# Side-chain replacements in a minibinder against a zebrafish MOSC domain

The target is the MOSC domain of mitochondrial amidoxime-reducing component 1 from Danio rerio.

Target sequence: LKPQRPHEKEPLFPKDDEVAYPDAAPVMLMTEASVGDLNSRLDKDLSVFQFRPSIVVSDCEAFTEDTWDHIRIGEVELKRVIGCGRCLFTTVDPETGVFSRKEPLETLKTYRMTDPKQKTSPILGQYYTVRKTGVLHVGEPVYKI

Starting minibinder: SYERLLMAETVTLTDSEGNSFTVTGKLYQAKEGELYYFYLKVTVEREGKTYERTLVDEPYPEPDTDVDINPMEFMRFLRYEGMRIYLRNKEYFQ

In silico complex, binder last:
């Protein structure tokens, strides 16, 4: 399988090119392509940070993260737990703090109702647990393991 | 006026230097005049110092709008926004 590159450091991790992942905290991973696909449906240009990801992966097709299970990035090993069910808080503008009850949530509900155990929540992004700790650097490839 | 607490949670977080702080989120449904809206108060506290941010939806004319609130997403939102508030105001919290 071809490796996928992790994207830039998340806002919760203030160092520019380095992120430490302790084994206790769940990690939310998304691909840039999944947001790009959503934006094409919205006719908008939402930032990936609207969705508050911990890791952003580039250079892959939309929604491929739905199929990833056990992955490695550098020394860090992650195991997928559950799809990230989106709700009201997905509509919060990260800079202004204003939110609404409608978009992008209503659009996601039209094509992302993919987890029958999350009957009212569309899925965008995936939660992982840390199986082996380490530091991530921007640009490191993602390996399925 | 009308105000109802829908959900409240508190989480404890630790920064990279080992400093602990708490984040409390309280989500309300409110009515002002003929319009309804939700607002969320996010309070970060460390050692007696607090910083609060209030996030507000766009008001709607319809009552009783049920909005699915995913508890897992609420907790994740609080951790993310709480850490963001803390780090952006770290000098204040010391």
């Amino acid at each position: 399988l071809k490796p996928q590159r992790p994207h830039e450091k998340e806002p919760l991790f203030p160092k520019d090119d380095e992120v430490a992942y302790p084994d206790a905290a769940p990690v939310m991973l998304m691909t840039e392509a999944s947001v790009g696909d959503l934006n094409s449906r919205l006719d908008k240009d939402l930032s990936v940070f609207q969705f508050r990801p911990s890791i952003v992966v580039s250079d892959c097709e939309a929604f491929t993260e739905d199929t990833w299970d056990h992955i490695r990035i550098g020394e860090v090993e992650l195991k997928r737990v559950i799809g990230c069910g989106r709700c009201l808080f997905t509509t919060v503008d990260p800079e202004t703090g204003v939110f609404s009850r409608k978009e992008p949530l209503e659009t996601l509900k039209t094509y992302r109702m993919t987890d029958p155990k999350q009957k009212t929540s569309p899925i965008l992004g995936q939660y992982y647990t840390v199986r082996k700790t380490g530091v991530l650097h921007v640009g490191e490839p993602v390996y399925k393991i | 006026s009308y105000e109802r607490l829908l959900m409240a949670e508190t989480v404890t977080l630790t920064d990279s230097e080992g400093n602990s702080f708490t984040v409390t989120g309280k989500l309300y449904q409110a009515k002002e005049g003929e319009l309804y809206y939700f607002y969320l108060k996010v309070t970060v506290e460390r050692e007696g110092k607090t910083y609060e941010r209030t996030l507000v939806d766009e008001p709607y004319p319809e009552p009783d709008t049920d909005v699915d609130i995913n508890p897992m997403e609420f907790m994740r939102f609080l951790r993310y926004e709480g850490m963001r508030i803390y780090l952006r105001n770290k000098e204040y919290f010391q």

Every structure and binding outcome described here is a computational prediction, with no measurement behind it.

1. What happens when binder leucine 27 goes to phenylalanine and leucine 55 to tyrosine? Predicted affinity rises, and this design becomes the running best. On the binder's second strand, Leu27 only grazes target Phe89, whereas Phe27 lies against target Leu88, Phe89 and Phe99. On the fourth strand, Tyr55 keeps the leucine's contacts with target Gly97 and Phe99 and also reaches Val92. The larger rings probably cover this hydrophobic surface more fully, though the round cannot divide the credit between them.

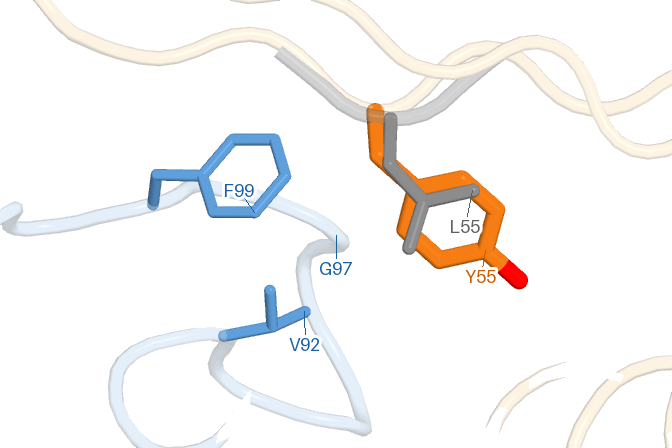
Leucine 55 to tyrosine, with the old side chain in gray, the new one in orange, and target Val92, Gly97 and Phe99 in blue. In every panel, a dashed line is a polar contact in that particular model; the text counts only contacts that most of the models share.

2. How does the binder fare with aspartate 57 to tryptophan and tyrosine 60 to tryptophan? The pair is expected to hurt and is dropped. Asp57, on the fourth strand, forms a salt bridge with target Arg101. Trp57 gives that up, while gaining contact with target Leu88 and Phe89 and hydrogen bonds to Thr91 and the Leu88 backbone. Loop position 60 touches Arg101 with either ring. Added bulk or the lost charge pair may outweigh the new contacts.

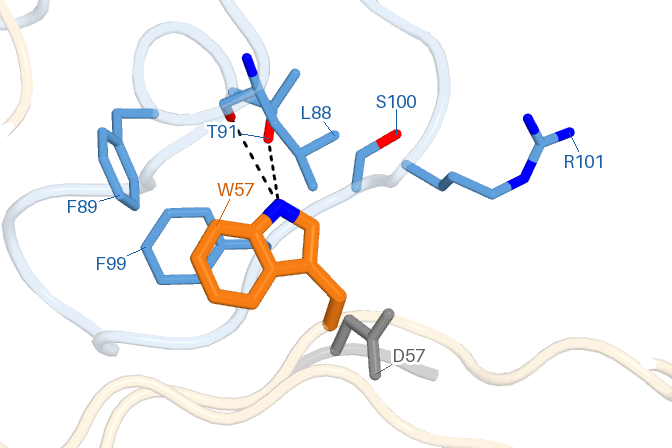
Aspartate 57 to tryptophan, with target Leu88, Phe89, Thr91, Phe99 and Arg101.

3. Does it matter if binder tyrosine 55 goes to phenylalanine? This replacement is expected to help, and it joins the running best. Both rings rest on target Val92, Gly97 and Phe99, so the contacts alone do not explain the gain. One plausible reason is that tyrosine's hydroxyl is costly to shield from water on a largely nonpolar patch.

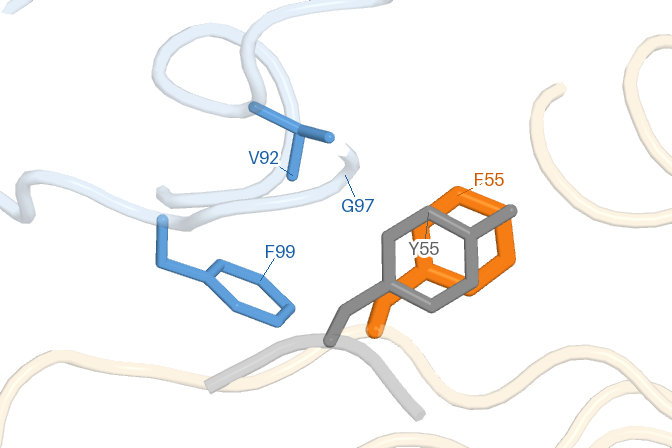
Tyrosine 55 to phenylalanine beside target Val92, Gly97 and Phe99.

4. What follows from changing binder phenylalanine 27 to isoleucine? Predicted affinity falls, so Phe27 stays. Isoleucine still meets target Phe89 but loses Leu88 and Phe99. As this is the only replacement, it suggests that being hydrophobic is not enough here: the side chain seems to need the reach and broad face of a ring.

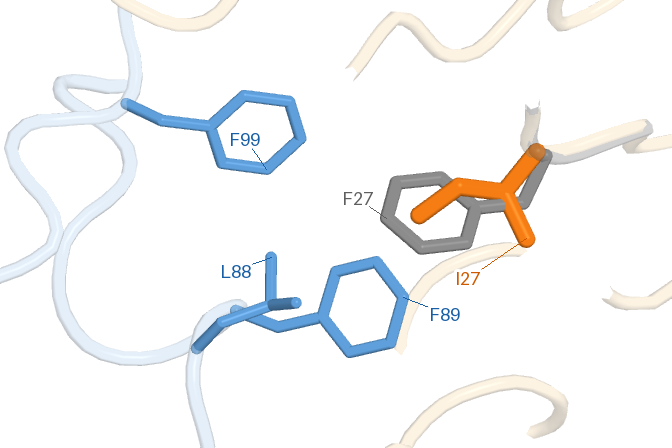
Phenylalanine 27 to isoleucine, with target Leu88, Phe89 and Phe99.

5. What is the effect of serine 16 to alanine together with phenylalanine 55 to tyrosine in the binder? Predicted affinity falls slightly, and neither is kept. Loop position 16 has no lasting contact with the target in either form, and Tyr55 meets target Val92, Gly97 and Phe99 just as Phe55 does. Given round 3, the returning hydroxyl is the likelier cause.

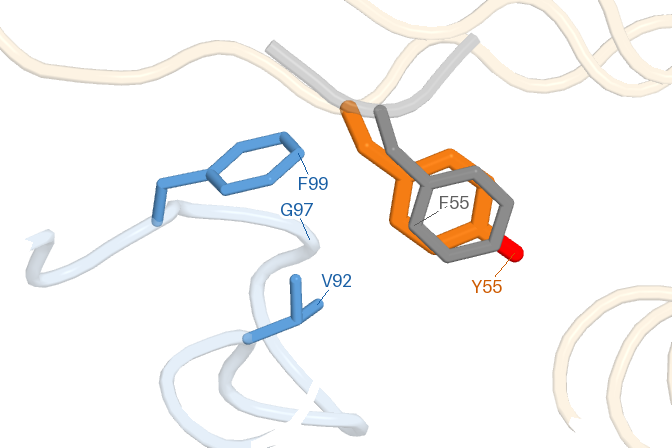
Phenylalanine 55 to tyrosine near target Val92, Gly97 and Phe99.

6. And if binder phenylalanine 55 to tyrosine is paired with aspartate 57 to glutamate? Predicted affinity probably falls, and the running best stands. Glu57 keeps the negative charge and the contact with target Phe99, yet no longer touches or pairs with target Arg101. Keeping a charge therefore does not guarantee keeping a salt bridge. Still, Tyr55 could account for any decline by itself.

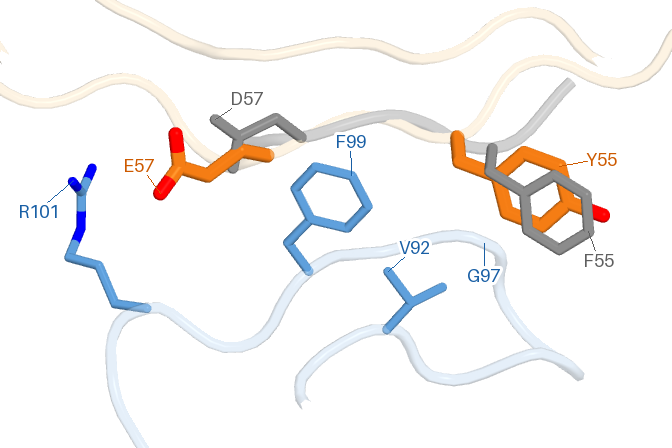
Phenylalanine 55 to tyrosine and aspartate 57 to glutamate, with target Val92, Gly97, Phe99 and Arg101.

7. Where do phenylalanine 27 to leucine and arginine 88 to lysine leave the binder? Together they are expected to hurt, so both are set aside. Leu27, like isoleucine earlier, holds target Phe89 while losing Leu88 and Phe99. In the binder's helix, Arg88 has no consistent partner, and Lys88 merely brushes target Leu12 and Glu95. The missing ring at position 27 is the more convincing explanation.

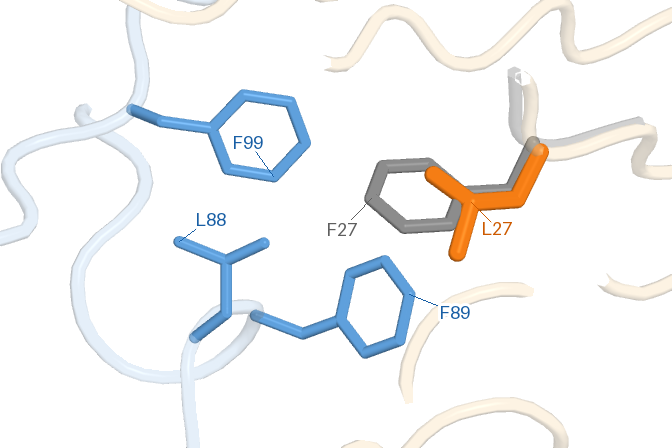
Phenylalanine 27 to leucine beside target Leu88, Phe89 and Phe99.

8. What comes of changing binder arginine 53 to aspartate and arginine 88 to serine? Predicted affinity rises slightly, and both enter the running best. Arg53, on the fourth strand, only skims the target from Pro94 to Gly97, and Asp53 makes no stable contact. Neither does binder position 88, before or after. The replacements make the binder more negative, but the contacts offer no clear reason for the small gain.

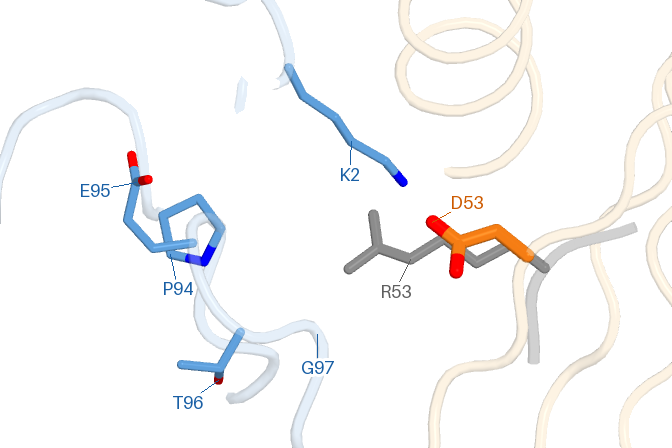
Arginine 53 to aspartate, with target Lys2, Pro94, Glu95, Thr96 and Gly97.

9. How does the binder respond to phenylalanine 55 to tyrosine with arginine 76 to glutamate? Predicted affinity falls steeply, and the variant is discarded. From the helix, Arg76 lies against target Met28, Arg52 and Tyr127 and hydrogen-bonds to the backbone of target Phe51 and Arg52. Glu76 retains only Tyr127, and the binder shifts on the target. Nearby target Arg86 might seem to invite a negative charge, but glutamate is shorter and cannot donate those hydrogen bonds. Since Tyr55 accompanies milder losses elsewhere, Glu76 probably does most of the damage.

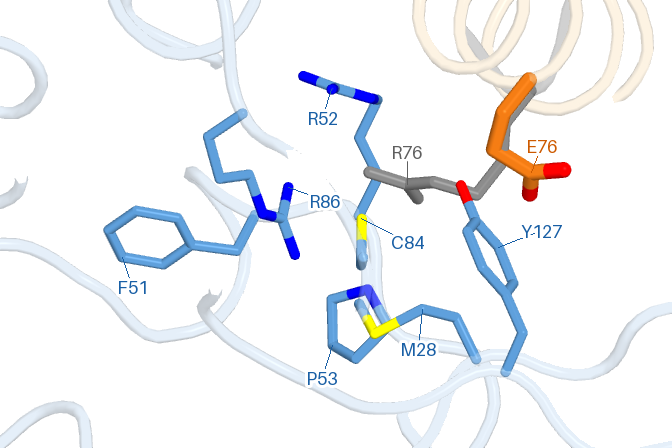
Arginine 76 to glutamate among target Met28, Phe51, Arg52, Arg86 and Tyr127.

10. What about binder aspartate 53 to arginine along with aspartate 57 to serine? This combination is expected to help and becomes the running best. Arg53 resumes its light touch on target Pro94 to Gly97. Ser57 stays against target Phe99 and Arg101 without the salt bridge, while neighboring binder Glu58 gains a backbone hydrogen bond with Phe99. A small side chain may let the strand settle better, although its effect is not isolated. The salt bridge at position 57 appears dispensable, which points more toward bulk as the trouble in round 2.

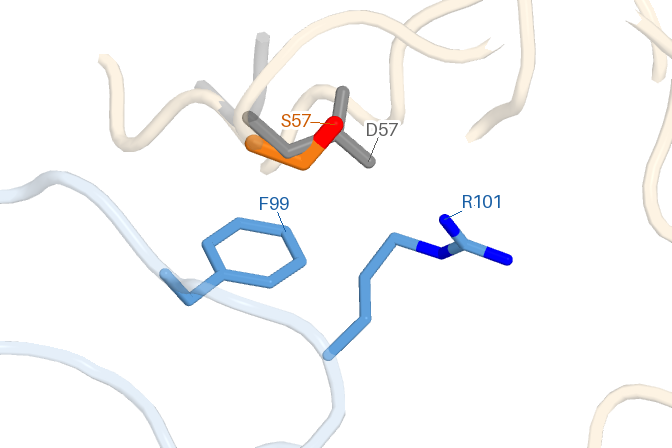
Aspartate 57 to serine next to target Phe99 and Arg101.

11. What results when binder phenylalanine 27 goes to leucine and phenylalanine 55 to tyrosine? Predicted affinity falls, and both phenylalanines remain. Leu27 again fails to reach target Leu88 and Phe99, while Tyr55 brings its hydroxyl to the same patch around target Val92. Earlier rounds suggest that each contributes to the loss.

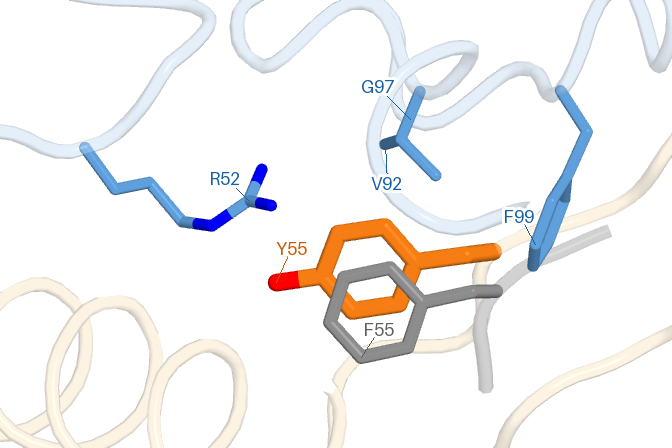
Phenylalanine 55 to tyrosine, with target Arg52, Val92, Gly97 and Phe99.

12. What does binder serine 16 to alanine do on its own? Predicted affinity is essentially unchanged, and the running best keeps Ser16. Neither side chain engages the target consistently from this loop. That supports attributing the slight decline in round 5 to Tyr55.

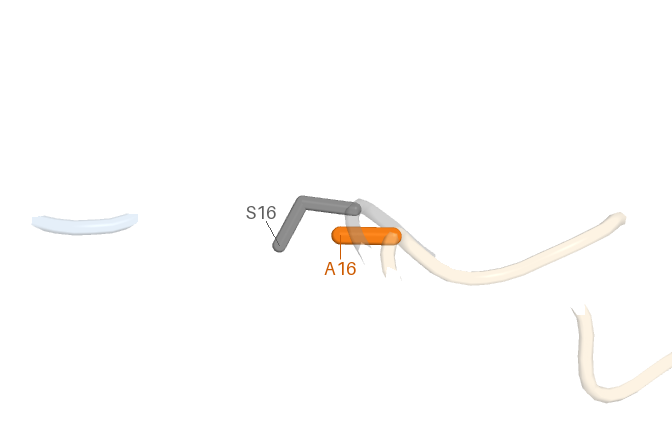
Serine 16 to alanine, with no target residue near enough to be drawn.

13. How does binder isoleucine 69 to leucine turn out? It is expected neither to help nor to hurt appreciably, so Ile69 stays. Both isomers reach from a loop to target Leu88 and Phe89. This spot seems to accept either branching pattern when size and hydrophobicity are preserved.

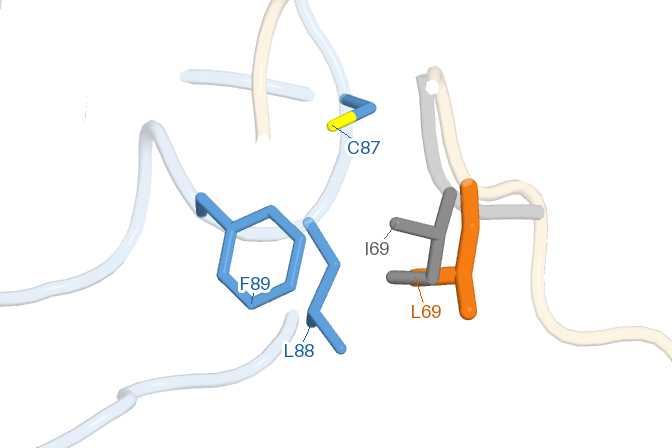
Isoleucine 69 to leucine beside target Cys87, Leu88 and Phe89.

14. What happens with binder phenylalanine 38 to aspartate and phenylalanine 77 to valine? Predicted affinity holds about level, and the pair is not adopted. On the third strand, Phe38 touches target Leu88, Phe99 and Arg101, whereas Asp38 keeps Phe99 and forms a salt bridge with Arg101. In the helix, Val77 retains target Arg52 and Phe89 but loses Val92. The new charge pair may offset the lost packing, or both positions may simply be tolerant.

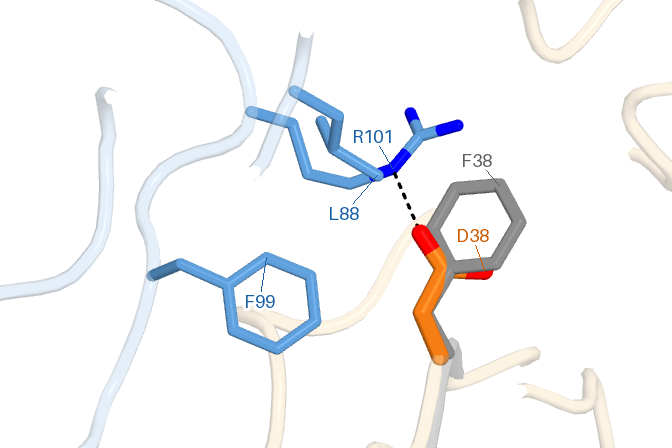
Phenylalanine 38 to aspartate, with target Leu88, Phe99 and Arg101.

The best design overall comes from round 10, with a confidently modelled interface and predicted affinity far above that of the start. It carries leucine 27 to phenylalanine, leucine 55 to phenylalanine, aspartate 57 to serine and arginine 88 to serine.

Final minibinder: SYERLLMAETVTLTDSEGNSFTVTGKFYQAKEGELYYFYLKVTVEREGKTYERTFVSEPYPEPDTDVDINPMEFMRFLRYEGMRIYLSNKEYFQ

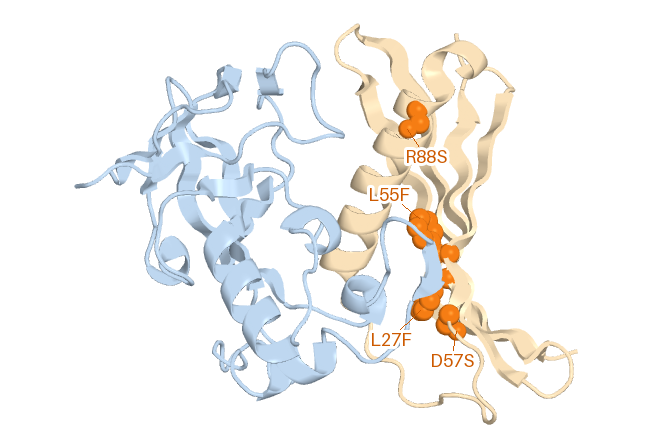
The whole final complex, with the target in pale blue, the binder in pale orange and side chains that differ from the start as orange spheres.

The predictions favor a binder that covers the target's hydrophobic Leu88, Phe89, Val92 and Phe99 with phenylalanines at positions 27 and 55. They favor arginine at binder position 76, where it bonds to the target backbone, and apparently a small residue such as serine at 57, between the backbone hydrogen bonds made by binder Val56 and Glu58. Binder positions 16 and 69 tolerate the conservative replacements tried. The predictions argue against leucine or isoleucine at 27 and tyrosine at 55 and, on the evidence of paired replacements, against tryptophans at 57 and 60 together and especially glutamate at 76.